Side-chain changes in a minibinder against a bacterial DUF4250 protein

The surface covered by this binder lay mostly on helical parts of its target, a bacterial DUF4250 domain-containing protein. It presented leucine, isoleucine and methionine side chains among polar and charged neighbors. All structures and binding outcomes described here were computed, and none was measured.

The target sequence was: MNREDVINMDANLLVSIMNMKLRDNYDSLQSLCYDLDLKEEDIVHRCKSIGYEYNKLHNQFKAF

The starting binder, 88 residues long, was: SPKEEEISKKLIEILKRLIEKIKDKGTRKILKEIRYILQKEVDDPDHPPGAGNPNFLPALLEIAKEVGKEVSPKDEKKVEELIRKLNQ

Predicted starting complex, target first:
């Protein structure tokens, strides 16, 4: 998954893919974005547009 | 939920066929990610974080419907049936 995939992806799908990777493969959003060459700001804004914020305590995007 | 699990299992089988038929490489990659997540949810009863989003399965079904419209009218109709079941 790369930047072009993220830009074109439905936000609900993006939240779910991010949460799966955070649960299984990455201990932080920062490390995930670094490894996949994604801009953390873009991910955060996309998830926020559908009511999800990154929660560091749970290492998950959560509905607010 | 048993209903969502049943829908997910059927959608996994539809996605396998759509992945084989779709020619656009970008779309195929996204469908593979979708199938992987659904398979993990079906195989892992501990509810992956993606399952907590009430719009997740509806979003996947709409994507599968759009792809089916392009490459498999038969599968498009099957996805429409799943959408109706989800909304009951």
């Amino acid at each position: 998954m790369n930047r072009e995939d993220v830009i074109n992806m439905d936000a609900n799908l993006l939240v779910s893919i991010m949460n799966m990777k955070l649960r299984d493969n990455y201990d932080s959003l920062q490390s995930l974005c670094y490894d996949l060459d994604l801009k953390e700001e873009d991910i955060v804004h996309r998830c926020k547009s559908i009511g999800y914020e990154y929660n560091k305590l749970h290492n998950q995007f959560k509905a607010f | 939920s048993p209903k969502e699990e049943e829908i997910s299992k059927k959608l996994i089988e539809i996605l396998k066929r759509l992945i084989e038929k779709i020619k656009d490489k970008g779309t195929r990659k996204i469908l593979k990610e979708i199938r992987y997540i659904l398979q993990k949810e079906v195989d892992d009863p501990d509810h992956p974080p993606g399952a907590g989003n009430p719009n997740f399965l509806p979003a996947l079904l709409e994507i599968a419907k759009e792809v089916g419209k392009e490459v498999s009218p038969k599968d498009e109709k099957k996805v429409e049936e799943l959408i109706r079941k989800l909304n009951q």

Each mutant was made from the baseline, meaning the best design up to that point, and compared with it. Target residues are always marked as such, and all other residues belong to the binder.

The first mutant, D44Y+P49T, altered two loop residues. D44 had no stable contact, while P49 rested against target R23. With both changes introduced, predicted affinity held steady, and the baseline was kept. Y44 found no partner either, and T49 lay against target M20 instead, suggesting that the loop could trade one contact for another at little cost.

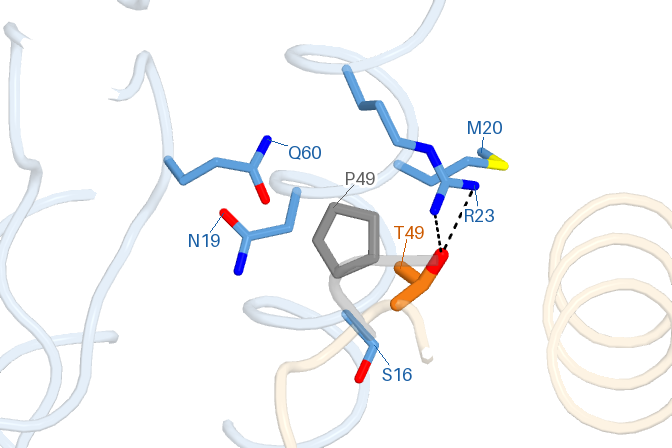
P49T is shown near target M20 and R23, with the old side chain in gray, the new one in orange and target residues in blue. The close-ups each come from a single predicted structure, whose polar contacts are dashed; only those that persist from model to model count as bonds in the text.

P54L+N55L replaced a loop proline that grazed target Y52 and a helix 3 asparagine that lay against target N12. Applied to the baseline, the pair was predicted to disfavor binding and was dropped. The mutant could not be placed on the target with confidence. Losing the proline's rigidity or the asparagine's polar amide may have hurt, but the two effects could not be separated.

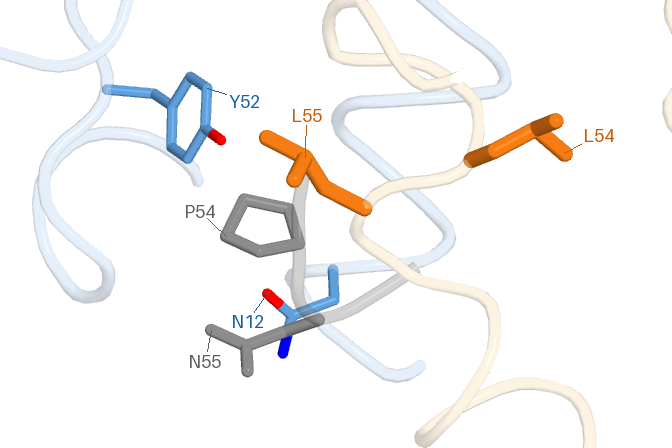
P54L+N55L is shown near target N12 and Y52, with the mutant laid onto the earlier design's pose.

E33D shortened a helix 2 side chain that formed a salt bridge with target K21. Given this change, binding was expected to be greatly improved, and the mutant became the baseline. D33 kept the bridge and also touched target M20. Elsewhere, I37 met target S16, A51 met target N19, and P49 formed a backbone-to-backbone hydrogen bond with target M20. Aspartate carries the same charge with one methylene fewer, which probably let the surfaces settle closer.

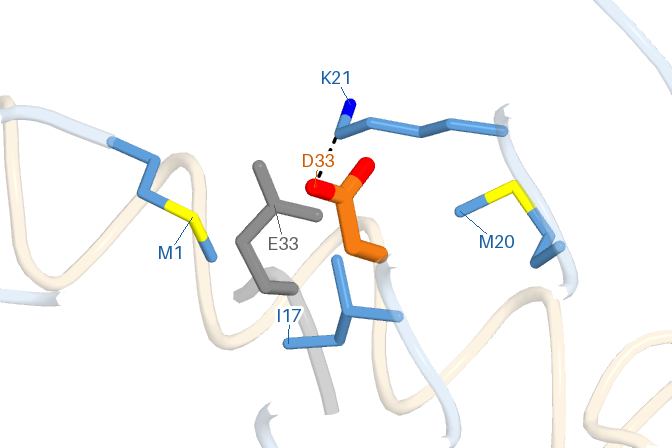
E33D is shown with target I17, M20 and K21.

A59R put a long, charged side chain on helix 3, where alanine had sat against target L13. With this change, affinity was expected to decrease sharply, so alanine stayed. R59 reached target D10 and N12 and made a salt bridge with the aspartate, but no longer touched the leucine. The new charge pair apparently could not make up for the close fit of a methyl group.

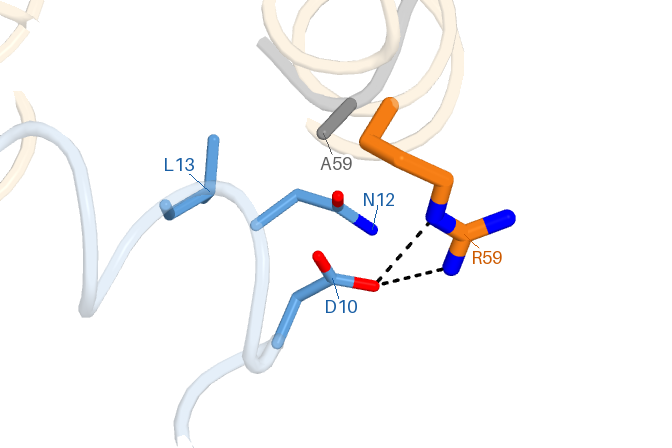
A59R is shown with target D10, N12 and L13.

I63F enlarged another helix 3 residue that leaned on target L13. Carrying it, the binder was improved in predicted binding, and the change was kept. F63 touched the same leucine, while I34 shifted from target L13 to target I17. The broad aromatic ring may have covered this hydrophobic spot more fully.

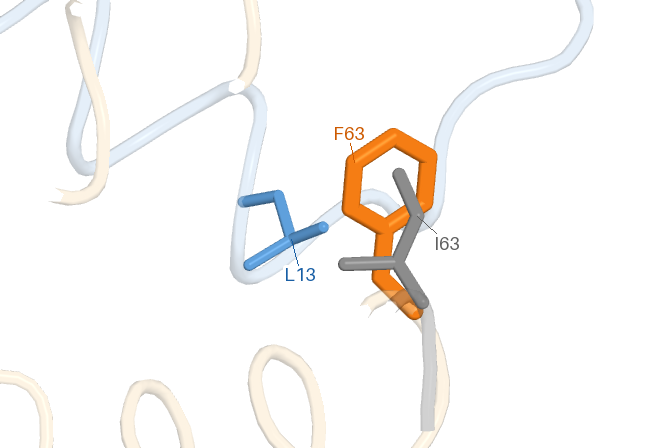
I63F is shown with target L13.

In N53M+A59F, the original loop asparagine had hydrogen-bonded to target N12 and touched target Y52, and the alanine had sat against target D10 and L13. With the pair introduced, computed affinity fell steeply, and neither change was kept. No reliable bound arrangement emerged. Either the missing amide or the added bulk could have been responsible.

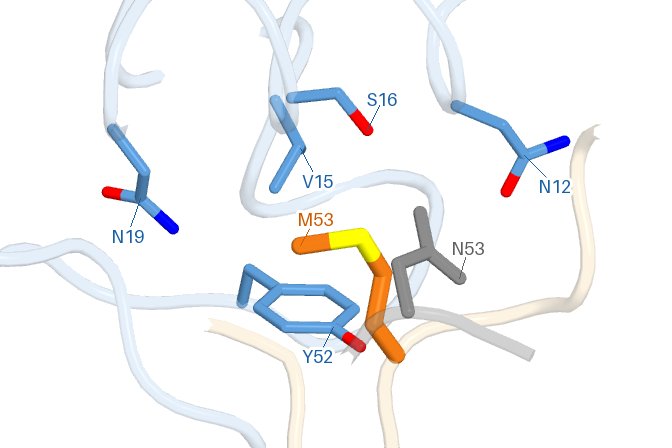
N53M is shown with target N12, S16 and Y52.

G26S+K29E altered helix 2, where G26 had no lasting contact and K29 only brushed target M1. Applied to the baseline, the pair favored binding in the prediction, and both changes were carried forward. S26 hydrogen-bonded to target D5, E29 still only brushed target M1, and D33 gained contact with target I17. The new hydroxyl offered a plausible explanation, though the charge reversal could also have contributed.

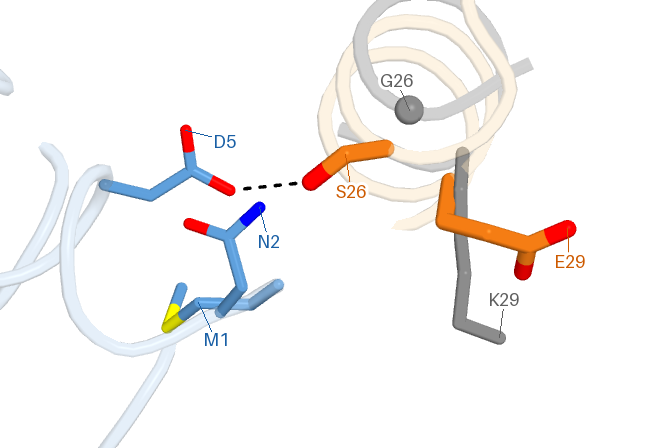
G26S+K29E is shown with target M1, N2 and D5.

P49S removed the proline that by then rested on target M20 and shared a backbone hydrogen bond with it. Given serine, expected binding was essentially unaltered, and proline was retained. S49 merely skimmed target R23, so the proline's contacts were probably worth less than they appeared.

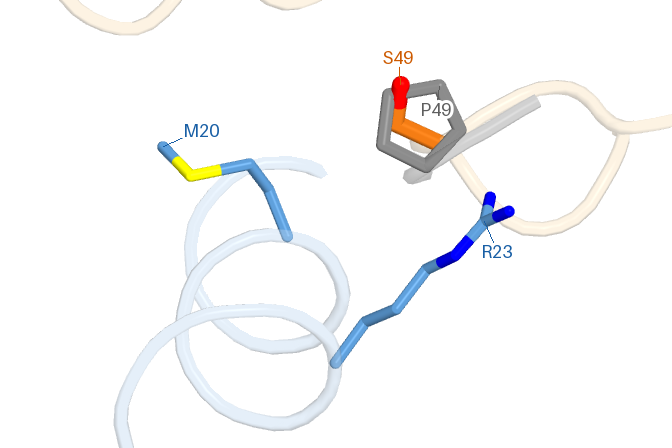
P49S is shown with target M20 and R23.

N53I exchanged the amide that hydrogen-bonded to target N12 for a branched hydrocarbon. In this case affinity was predicted to stay put, and the baseline stood. I53 nestled against target N12, V15, S16 and Y52. Wider packing may have compensated for the lost hydrogen bond.

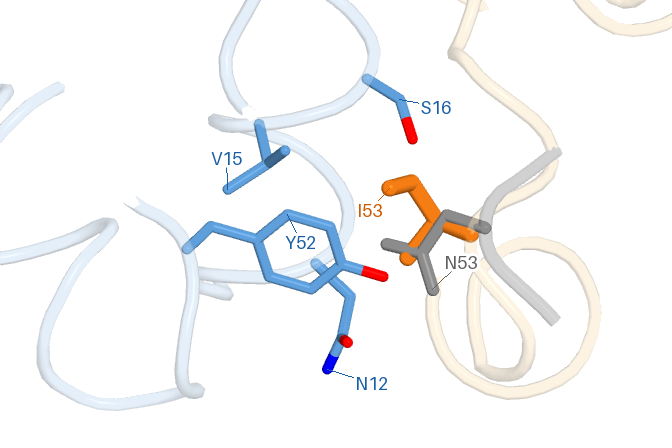
N53I is shown with target N12, V15, S16 and Y52.

D33L removed the charge from the residue that paired with target K21 and lay against target I17 and M20. Carrying leucine, the binder was impaired in modelled binding, so aspartate remained. L33 made only glancing contact with those residues, and Y36 lost its hydrogen bond to target D24. Despite the hydrophobic neighbors, the salt bridge seemed to be what held this part of helix 2 close.

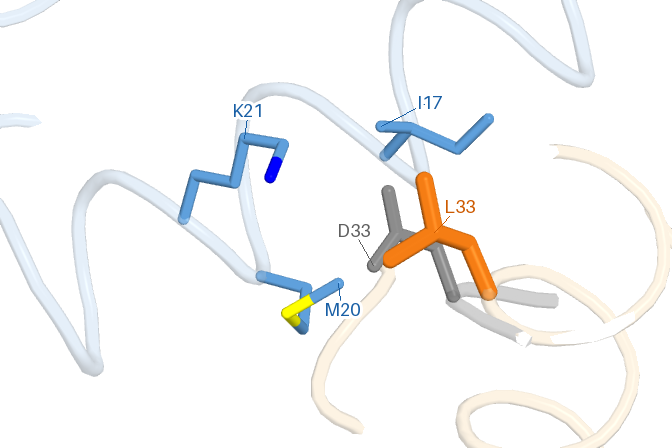
D33L is shown with target I17, M20 and K21.

A59F, this time alone, replaced the methyl group lying against target D10 and L13. With the ring introduced, predicted affinity fell a long way, and the mutant was set aside. F59 touched target D10, N12 and L13, but I34, P48 and P49 lost contacts with target I17, R23 and M20, respectively. The ring probably wedged the binder out of position, which could also account for the earlier result with N53M+A59F.

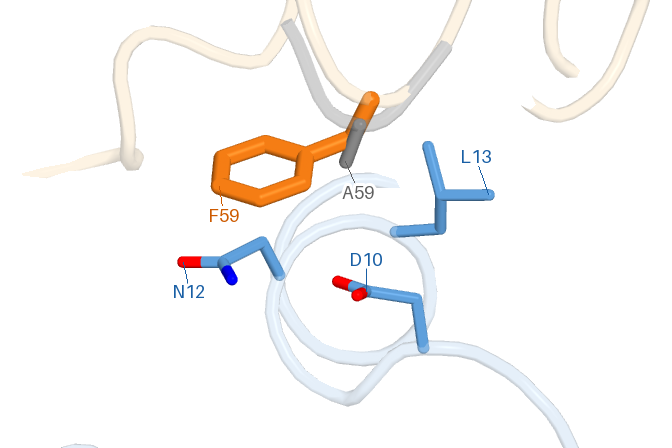
A59F is shown with target D10, N12 and L13.

P49I put a branched side chain in place of the proline that touched and backbone-bonded to target M20. Applied to the baseline, it was computed to be binding-neutral and was not adopted. I49 made no persistent contact, and the P48 backbone lost its hydrogen bond to target R23. Like threonine and serine, isoleucine suggested that little depended on this side chain.

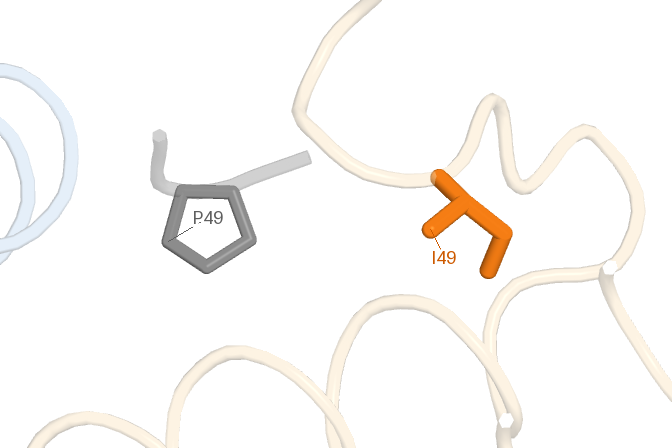
P49I is shown with the old binder laid onto the new pose and no target residue close enough to draw.

A51S+A59L changed a loop alanine that lightly touched target N19 and Q60, along with the helix 3 alanine against target D10 and L13. Given both, expected binding was greatly diminished, and the baseline was kept. S51 had no stable partner, L59 touched only target N12, and I34 and I37 came away from target I17 and S16, respectively. Crowding at position 59 would fit the earlier mutants, although A51S may have shared in the loss.

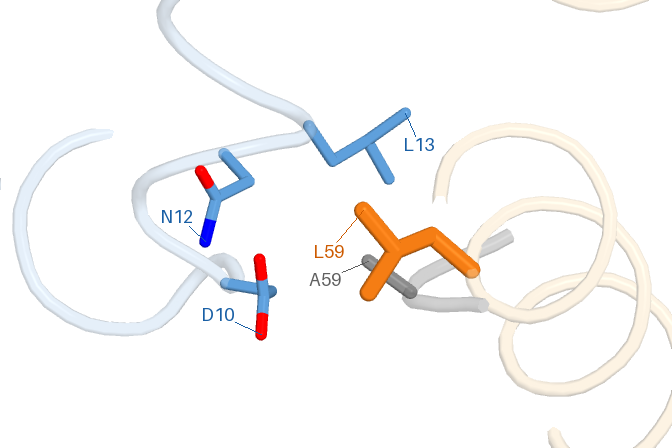
A59L is shown with target D10, N12 and L13.

P54V+A59W replaced a proline that by then had no regular contact and the same alanine beside target D10 and L13. With this pair, affinity was expected to decrease steeply, and both changes were discarded. V54 stayed clear of the target, while W59 spread over target M9, D10 and L13. Hydrogen bonds from Y36 to target D24 and from P48 to target R23 disappeared. Bulk at position 59 again seemed to disturb distant contacts, though the valine's part was not isolated.

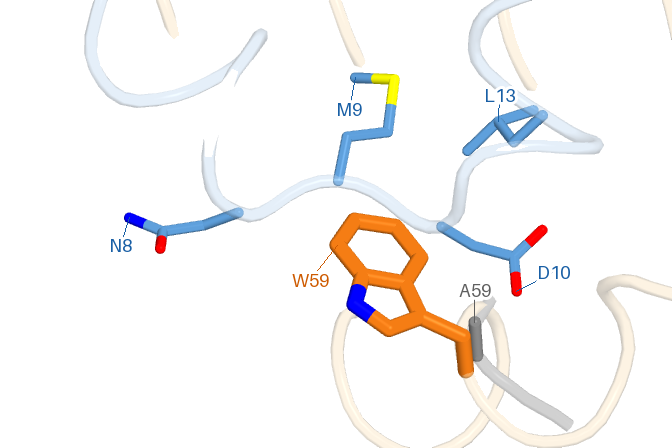
A59W is shown near target M9, D10 and L13, with the old binder laid onto the new pose.

H47Y+L60A altered a loop histidine with no settled contact and a helix 3 leucine that just reached target L13. Carrying both, the binder was improved in predicted binding and became the baseline. Y47 and P48 lay against target R23, and A60 remained at the fringe of target L13. Target S16 gained a hydrogen bond from the G50 backbone and contact with A51. The loop appeared to have reseated, but either change could have produced the gain.

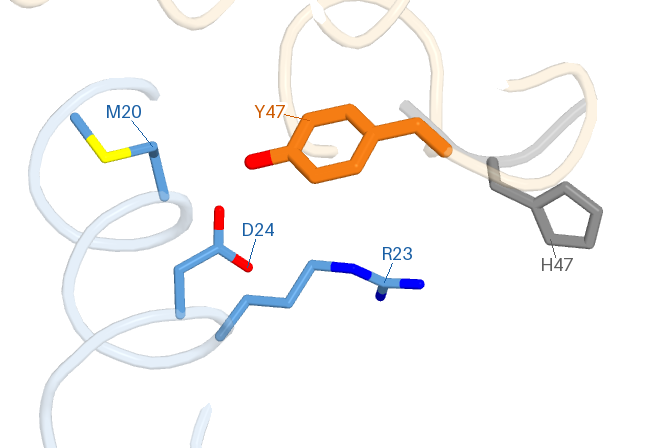
H47Y is shown with target M20, R23 and D24.

Y36K replaced a helix 2 tyrosine that covered target M20 and D24 and hydrogen-bonded to the latter. With lysine introduced, modelled affinity held steady, and tyrosine stayed. K36 still touched target M20, while K40 gained contact with that methionine and a salt bridge to target D24. A neighbor one helical turn away had apparently taken over part of the tyrosine's job.

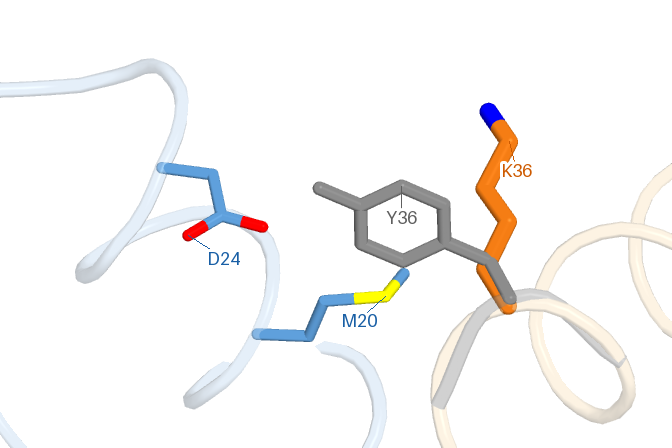
Y36K is shown with target M20 and D24.

Y47N removed the ring resting on target R23. Applied to the baseline, it was predicted to be neutral for binding and was not carried forward. N47 hydrogen-bonded to the same arginine through its backbone, and P49 met target M20 and R23 as other loop contacts lapsed. The ring thus seemed dispensable, a reason for caution in crediting the earlier gain to H47Y alone.

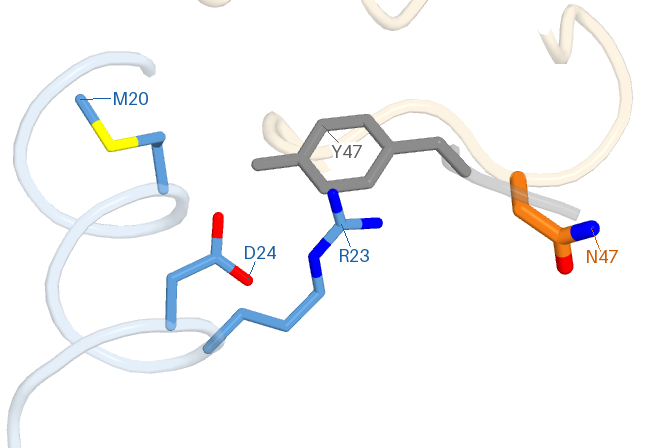
Y47N is shown with target M20, R23 and D24.

A60K lengthened a residue that scarcely reached target L13. With this change, affinity was expected to stay about the same, and alanine was kept. K60 hydrogen-bonded to target S16, but I37 and G50 lost their contacts with that serine, so gains and losses may have cancelled.

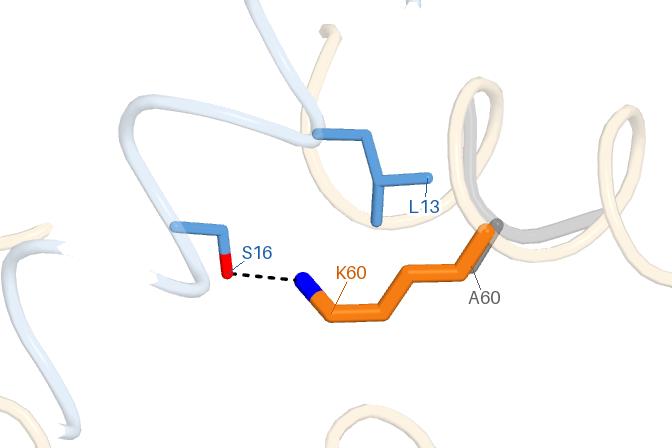
A60K is shown with target L13 and S16.

The best design overall carried G26S+K29E+E33D+H47Y+L60A+I63F. It was predicted to bind far better than the start, and its interface was modelled with confidence.

Its sequence was: SPKEEEISKKLIEILKRLIEKIKDKSTREILKDIRYILQKEVDDPDYPPGAGNPNFLPAALEFAKEVGKEVSPKDEKKVEELIRKLNQ

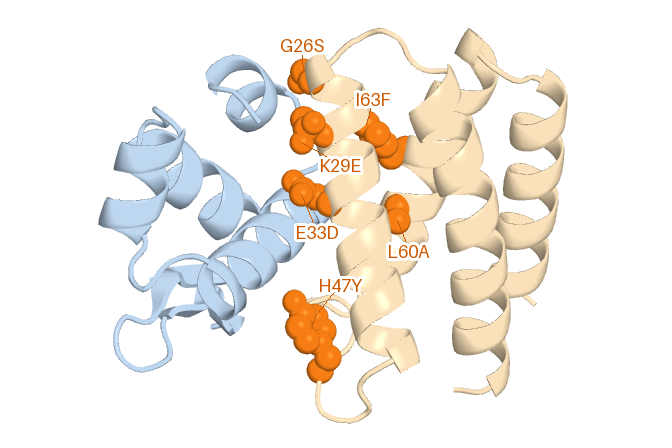
The whole final complex is shown with the target in pale blue, the binder in pale orange and the side chains that differ from the start as orange spheres.

Taken together, the predictions favored a short acidic side chain at position 33, paired with target K21, over either a longer acid or leucine. Around it, I30, I34 and I37 on helix 2 covered target M9, L13, I17 and M20. Serine at position 26, favored together with E29, offered a hydrogen bond to target D5. On helix 3, F56, A59 and F63 gathered around target L13, with an aromatic ring preferred at position 63 and a small side chain at position 59.

Positions 36, 47, 49, 53 and 60 tolerated the single changes tried, often by exchanging contacts. The predictions argued against removing the charge at position 33, against replacing P54 and N55 together with leucines, and most strongly against enlarging A59. Every mutant with a bulkier residue there was predicted to bind far worse, whatever new contacts that residue made.